The starting design is a 94-residue minibinder modelled against a YhcH/YjgK/YiaL family protein from Odoribacter.

Target sequence: MIIGSLTQTKRFEILHPDFKKVFEYVRSGNWQQVTAGKIILEEDKIWVNVDEVTGKSREAAKLEAHNRFIDIQIPLLQEETFGWEERGRLAMEEEEGYQVQNDILFYQERPALYFTLPVGDFVIFFPEDAHAPCIGNGKMKKMVVKVKL

Starting binder sequence: QKKKSKFSKAELQELADLLENEAQYYADNGDPTNSEDREEGKETFQKALELMEKAGMSSEDVEDVKDYGYDENTSFASAFAYALQMIRQFIKRQ

The predicted pose of the binder on its target:
Amino acid sequence: MIIGSLTQTKRFEILHPDFKKVFEYVRSGNWQQVTAGKIILEEDKIWVNVDEVTGKSREAAKLEAHNRFIDIQIPLLQEETFGWEERGRLAMEEEEGYQVQNDILFYQERPALYFTLPVGDFVIFFPEDAHAPCIGNGKMKKMVVKVKL
Amino acid sequence: QKKKSKFSKAELQELADLLENEAQYYADNGDPTNSEDREEGKETFQKALELMEKAGMSSEDVEDVKDYGYDENTSFASAFAYALQMIRQFIKRQ
């Protein structure tokens, strides 16, 4: 898991061939004004979801993880709290629950860590990072960037 | 505790296929922005919950799926994806 500011991304851009392009794209838009929806940057490889949701309680948020895509999650209008857990500590077996088409597996355990990300910051979740997103109070707008491994 | 389904394996797979198609649809298109399409999605989810119960899933598991999916803070894609995971676990235990 990597937490950073959108103003300081160069150290993280070497971690994946497409990260420089993704961070440049994210900085170039006026995303607070963009209608919720999906924007494809590169078919089957890179897309952006702009989500409008109401924040969950910590109790209601479930840990999830992905096998094929990296998440870059970016709060747009209001801070967002995330739960995190090291995936290797979680009990659900991939054979029992992983959905290939949706690239997702859910877990019943509670997060080991909660952190709050302000507007202008990002978090990168790799496949080993189980995360419980969308924790907060009231209306939230956020980006979720998916980048194929 | 294992629970035996009142549905055939083919019927259980049809329910899983429905949930997979709904999860994929909302993952591709995002949540509905108008009230009519949102209500249609909620009705589909409610029908899926009723089928899970009729199939013999425990009331605890059906309520867990319902509580997660009817939380207005859960995206339709996530609601259907969680339901899909739960029905697949149920099928595997048969």

The binder's helix 4 lies against target G97, Q99, F106 and Q108. From helix 3, binder D64 forms a salt bridge with target K62, while Y68 packs on target K62 and F106. The following loop reaches target T54 to K56, and helix 1 touches target Q101. All structures and outcomes here come from computation, with no affinity measured. Every replacement is made in the binder and judged against the running best.

## Round 1: D64N

What does D64N, in helix 3, do to the complex?

Result: It is predicted to destabilize the complex. D64 pairs with target K62, whereas the variant cannot be placed reliably on the target. Asparagine is similar in size but neutral, which suggests that the negative charge matters. The starting design stays.

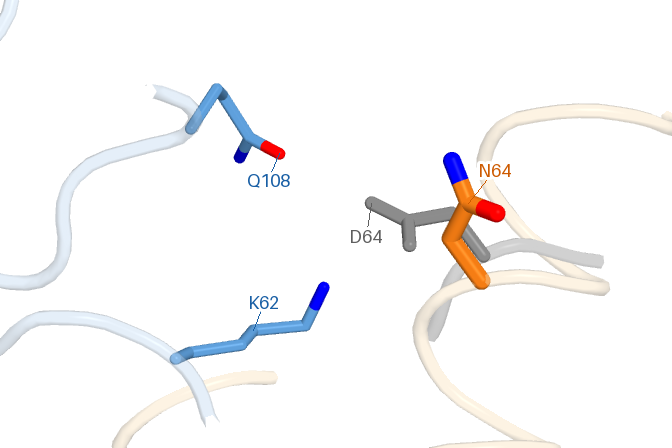
D64N is shown beside target K62 and Q108, with the old side chain gray, the new one orange and target residues blue. Here and below, any dashes link polar atoms that lie close in one sampled model; the discussion ignores those that don't recur across predictions.

## Round 2: Q85I

How does the design fare with Q85I in helix 4?

Result: The predicted effect is negative, and Q85 stays. Glutamine rests against target G97 and F106 and hydrogen-bonds to the F106 backbone. Isoleucine's nonpolar side chain cannot make that bond, which may explain why no dependable binding arrangement emerges.

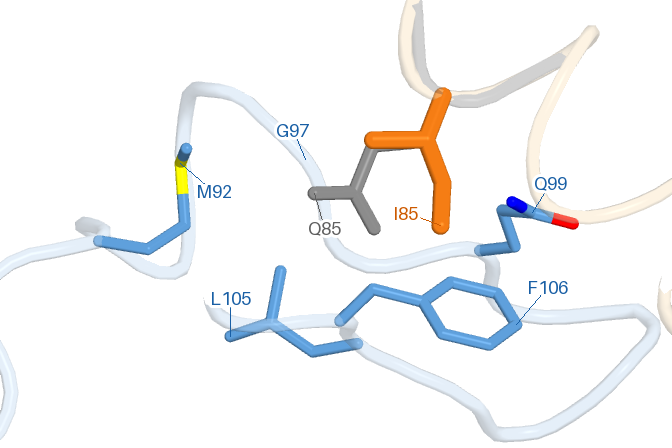
Q85I is laid onto the earlier design's pose, near target G97, Q99 and F106.

## Round 3: Q85M and R88K

What follows from combining Q85M and R88K in helix 4?

Result: The pair is predicted to destabilize the complex and is dropped. The variant's placement is uncertain. Methionine lacks the amide with which Q85 bonds to the target backbone, while R88 only grazes target Y98 and Q99. Position 85 is the likelier cause, but this round cannot separate them.

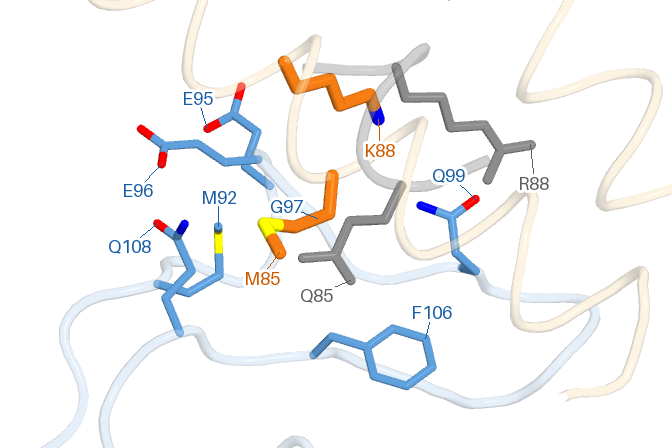
Q85M and R88K are shown with target E96, G97, Q99 and F106.

## Round 4: Y70M

What is the effect of Y70M, in the loop after helix 3?

Result: This replacement is predicted to stabilize the complex and enters the running best. Neither tyrosine nor methionine holds a steady contact with the target, and nearby binder N73 stops packing on target K56. The contacts do not explain the gain.

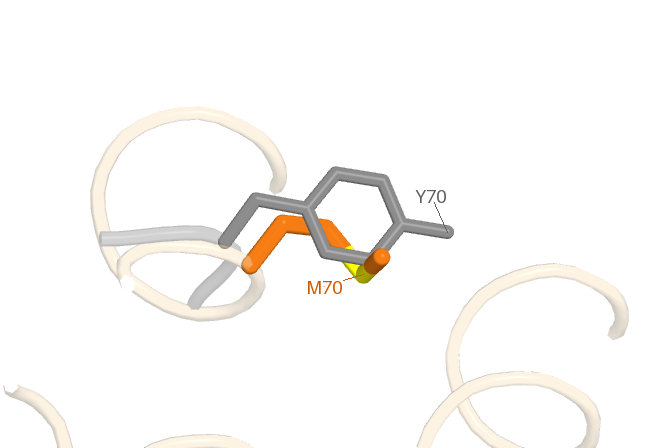
Y70M is shown with no target residue close enough to draw.

## Round 5: Q24K

Does Q24K, in helix 1, alter the prediction?

Result: Predicted stability is essentially unchanged, so Q24 stays. Both side chains merely brush target Q101 and N102, and the added positive charge finds no partner on the target.

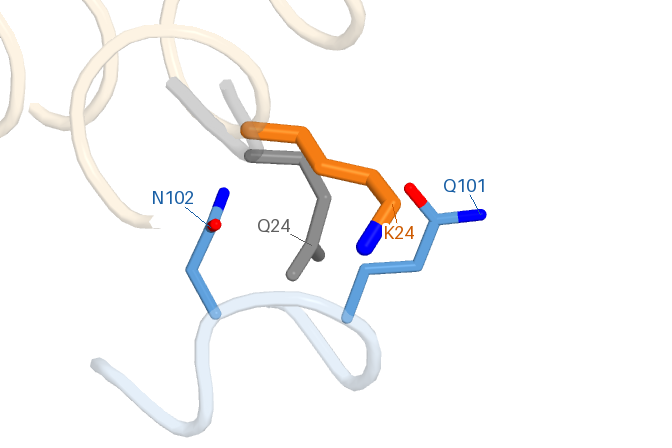
Q24K is shown beside target Q101 and N102.

## Round 6: Q24N and Q89K

How do Q24N in helix 1 and Q89K in helix 4 fare together?

Result: The predicted effect is neutral, and neither is kept. N24 comes into closer contact, packing on target Q101 and hydrogen-bonding to N102. Where Q89 skims target M92 and E96, K89 forms a salt bridge with E94. Binder N73 also gains contacts, but K92 stops packing on target E96. New polar contacts need not bring a net gain.

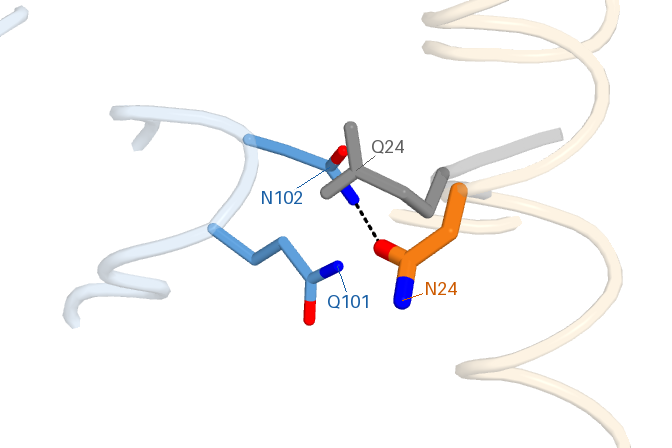
Q24N is shown with target Q101 and N102.

## Round 7: K92H

What happens with K92H, near the end of helix 4?

Result: Predicted stability holds about level, and K92 stays. Histidine keeps the packing on target E96 but gives up lysine's salt bridge. Binder R93 now pairs with E96 and Q89 packs against it, so neighbours appear to compensate.

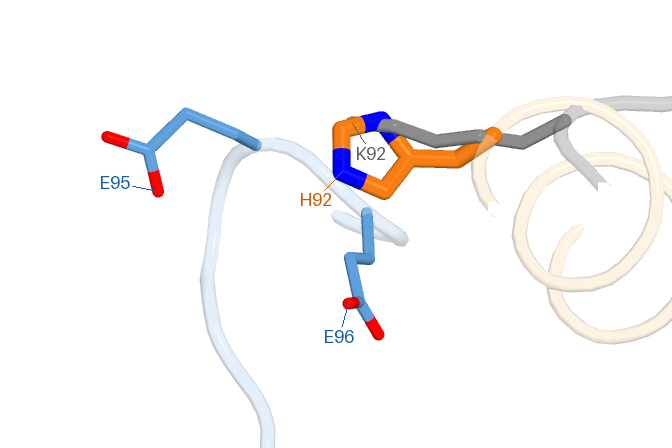
K92H is shown beside target E95 and E96.

## Round 8: D64Y

How does the complex respond to D64Y in helix 3?

Result: The predicted effect is negative, and D64 remains. A bulky neutral ring cannot reproduce the salt bridge to target K62, and the binder has no reliable placement. Asparagine and tyrosine differ greatly in shape, so their shared lack of charge is the simplest explanation for both losses.

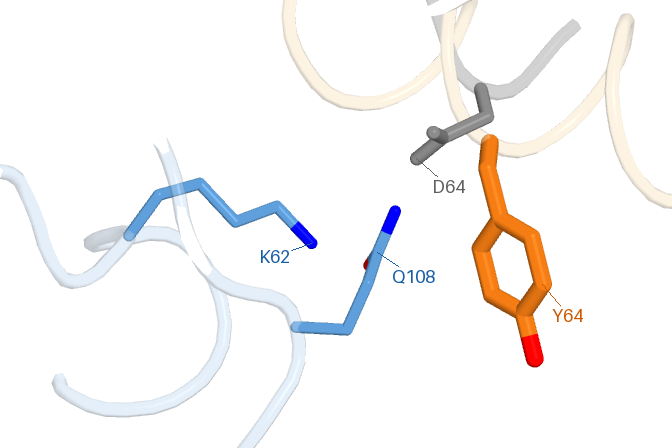
D64Y is shown with target K62 and Q108.

## Round 9: A27Y and N73E

What comes of pairing A27Y in helix 1 with N73E in the loop after helix 3?

Result: Together they are predicted to stabilize the complex greatly, and both join the running best. A27 hardly reaches the target, whereas Y27 packs on target W47 and N102 and makes a hydrogen bond with K38 involving backbone, as does binder D28. The large ring plausibly fills space that alanine leaves empty.

E73 gives up asparagine's contacts with target T54 and G55, keeps a backbone hydrogen bond with K56 and packs against it. Binder Y68 also packs on K56, and E72 bonds backbone to backbone with T54, while T74 loses its bond to K56. Neither replacement can take sole credit.

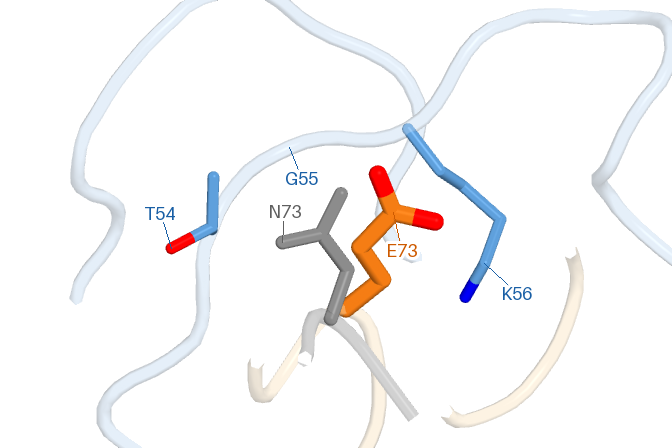
N73E is shown beside target T54, G55 and K56.

## Round 10: Y27H

What does Y27H do in helix 1?

Result: It is predicted to destabilize the complex severely, so Y27 stays. Histidine loses the packing on target W47 and N102 and the bond to K38, leaving only glancing contact. Binder Y68 and E72 also lose their newly gained contacts, though others form. A smaller, more polar ring seems unable to fill tyrosine's place.

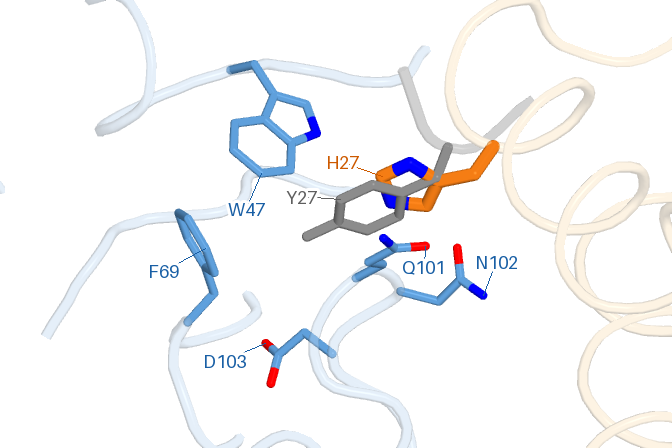
Y27H is shown among target W47, F69, Q101, N102 and D103.

## Round 11: A23K

How does A23K, also in helix 1, affect the design?

Result: The predicted effect is strongly negative, and A23 is retained. Alanine sits at the edge of contact with target N102, and the lysine variant yields no trustworthy pose. A long, charged side chain may crowd this spot, though there are no reliable new contacts to confirm that.

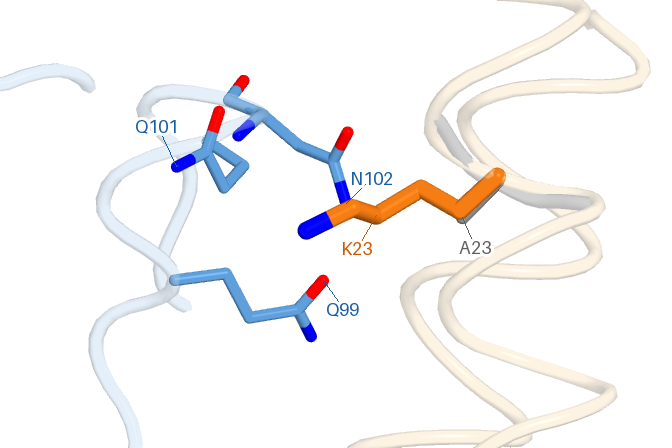
A23K is laid onto the earlier design's pose, near target Q99, Q101 and N102.

## Round 12: Y27V

What is the outcome of Y27V in helix 1?

Result: Valine is predicted to destabilize the complex sharply and is discarded. The backbone hydrogen bond with target K38 survives, but the packing on W47 and N102 disappears, as do contacts from binder D28, Y68 and E72. New packing by E20 and E73 does not make up for it. Taken with histidine, this suggests that tyrosine's reach and broad surface are what count.

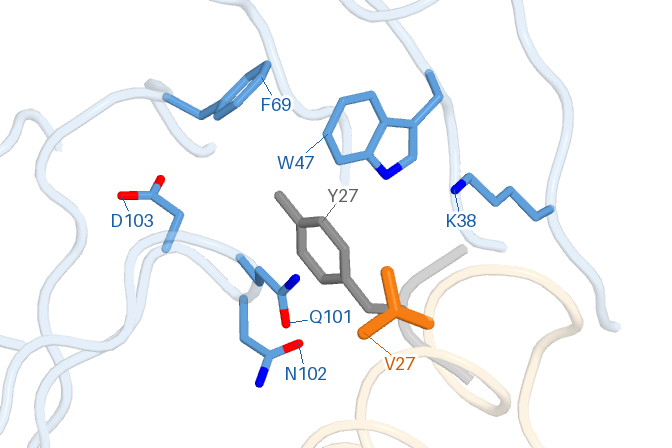
Y27V is shown with target K38, W47, F69 and N102.

## Round 13: D31N

What does D31N, in the loop after helix 1, do to the prediction?

Result: The predicted effect is positive, and N31 is carried forward. D31 lies close to target D51, another negative charge. Neutral asparagine only grazes D51 and E52, so relief of repulsion is a likely cause. The loop after helix 3 also rearranges: binder D71 packs on target T54 and forms a salt bridge with K56, E73 moves from K56 to V53, and E72 loses its bond to T54.

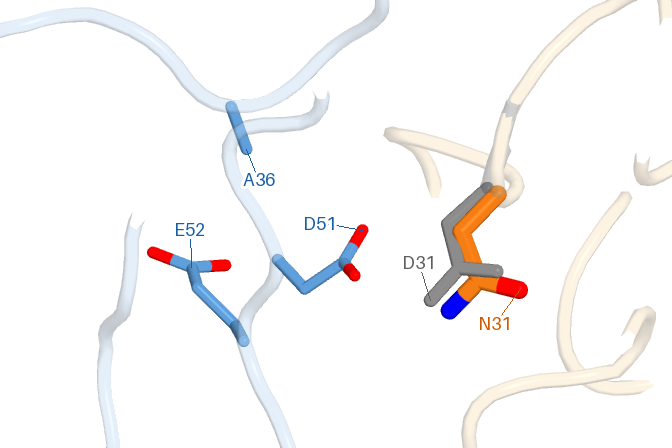
D31N is shown near target A36, D51 and E52.

## Round 14: M86L

Does M86L, in helix 4, make a difference?

Result: Predicted stability barely moves, and M86 stays. Methionine and leucine are both hydrophobic and make only marginal contact with target Q108, so the interface changes little.

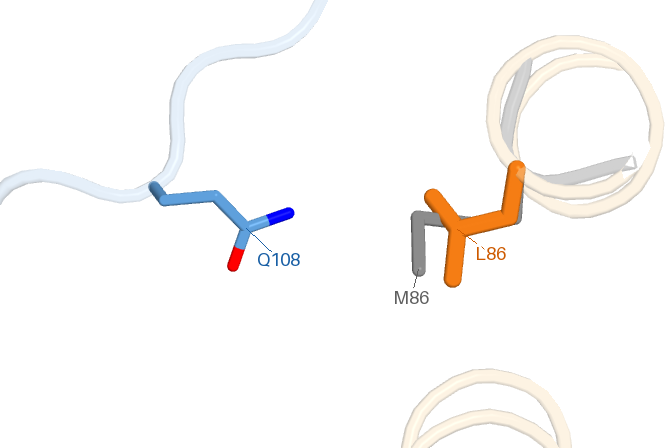
M86L is shown beside target Q108.

## Round 15: E73Y

How does E73Y fare in the loop after helix 3?

Result: The predicted effect is about neutral, so E73 remains. Tyrosine removes a negative charge near target E52 and packs on E52 and K139, while binder K92 regains its salt bridge with target E96. Both residues pack on target V53 and make the same backbone hydrogen bonds with T54. Those shared contacts may matter more than the choice of side chain.

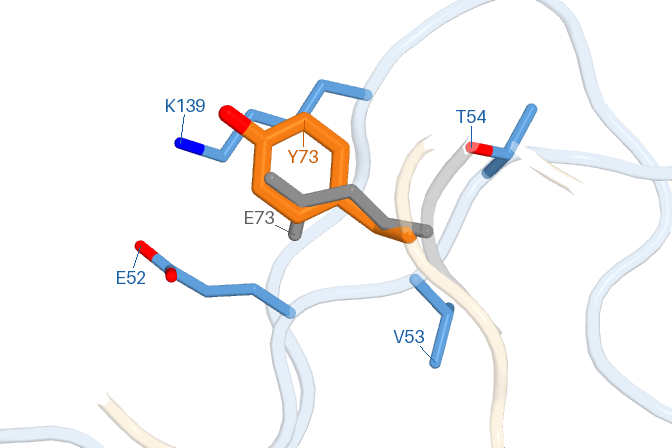
E73Y is shown with target E52, V53, T54 and K139.

## Round 16: Q85R

What happens when helix 4 carries Q85R?

Result: Arginine is predicted to destabilize the complex markedly, and Q85 stays. R85 forms a salt bridge with target E94 and packs on F106 and Q108, but loses the G97 contact and the bond to the F106 backbone. The binder shifts, breaking contacts from Y68 to target K56 and from D71 to T54 and K56. The new charge pair apparently comes at the expense of the wider fit.

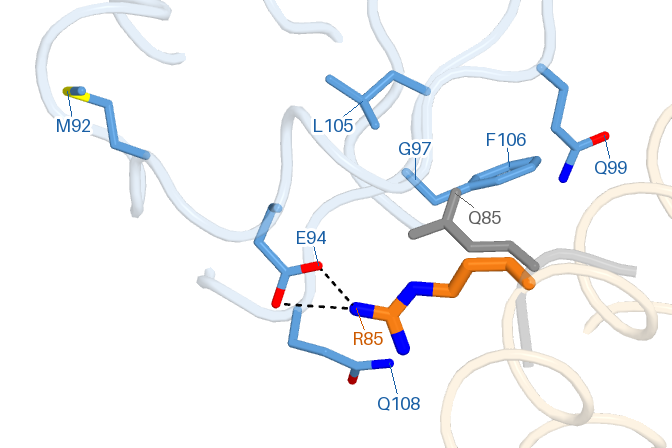
Q85R is shown among target E94, G97, F106 and Q108.

## Round 17: Q85M

What does Q85M do on its own in helix 4?

Result: The predicted effect is negative, and the replacement is dropped. Methionine still packs on target F106 but loses the G97 contact and the hydrogen bond to the F106 backbone. No substitute tried here shows that bond, which suggests that glutamine's amide is important and similar length is not enough.

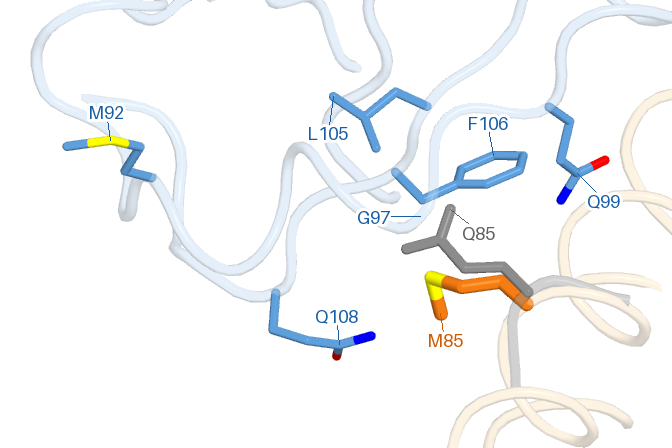
Q85M is shown near target G97, Q99, F106 and Q108.

## Round 18: E20Y and Q24T

How does the complex respond to E20Y with Q24T, both in helix 1?

Result: The pair is predicted to destabilize the complex substantially, and neither is kept. Y20 packs on target Q101, which E20 only skims in the running best, while T24 loses glutamine's packing on that residue. Binder T33 gains contact with target T35, but D71 loses T54 and K56, and E73 loses its backbone-to-backbone bond with T54. The loss cannot be assigned to either replacement alone.

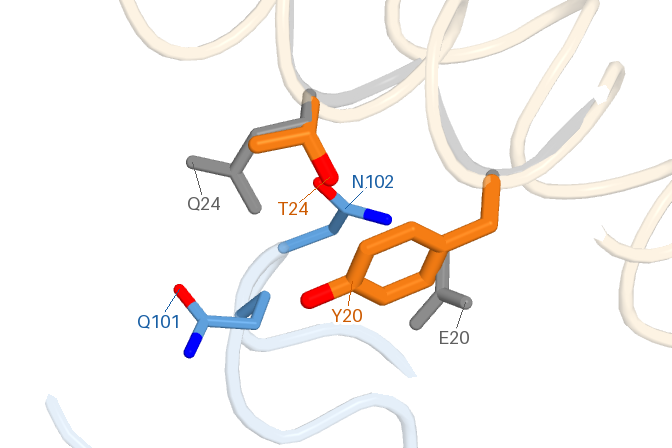
E20Y and Q24T are shown beside target Q101 and N102.

## What this target wants from a binder

The best design overall comes from round 13 and carries A27Y, D31N, Y70M and N73E. It is predicted to form a far more stable complex than the starting design, and its interface is modelled with confidence.

Final binder sequence: QKKKSKFSKAELQELADLLENEAQYYYDNGNPTNSEDREEGKETFQKALELMEKAGMSSEDVEDVKDYGMDEETSFASAFAYALQMIRQFIKRQ

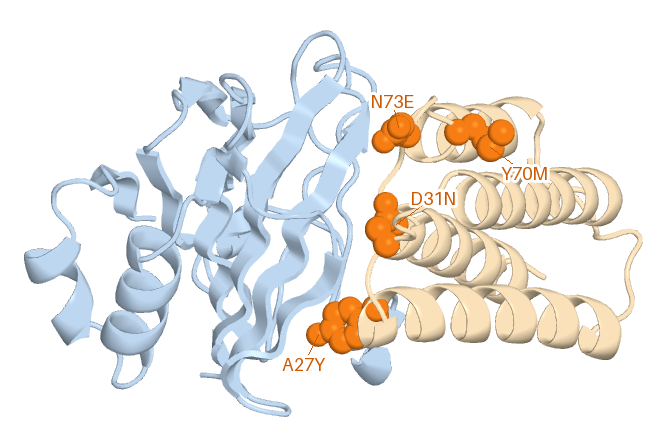
The whole final complex is shown with the target pale blue, the binder pale orange and side chains that differ from the start as orange spheres.

The predictions favor three main binder side chains: a large aromatic tyrosine at 27 against target W47 and N102, a negative charge at 64 opposite target K62, and glutamine at 85 bonding to the target F106 backbone. Binder Y68, A81, Y82 and L84 provide further packing across target K62, Q99 and F106, although no round varies them.

The predictions also favor a neutral residue at binder position 31, near acidic target D51, and methionine over tyrosine at 70, for reasons that remain unclear. In the best model, binder D71 pairs with target K56, and position 73 holds target T54 through backbone bonds with either glutamate or tyrosine. Binder positions 24, 86, 89 and 92 tolerate some change without a predicted gain.

The changes to avoid, on these predictions, are removing the charge at 64, shrinking Y27, putting lysine in place of the small A23, combining E20Y with Q24T, and trading the amide of Q85 for a hydrophobic or positively charged side chain.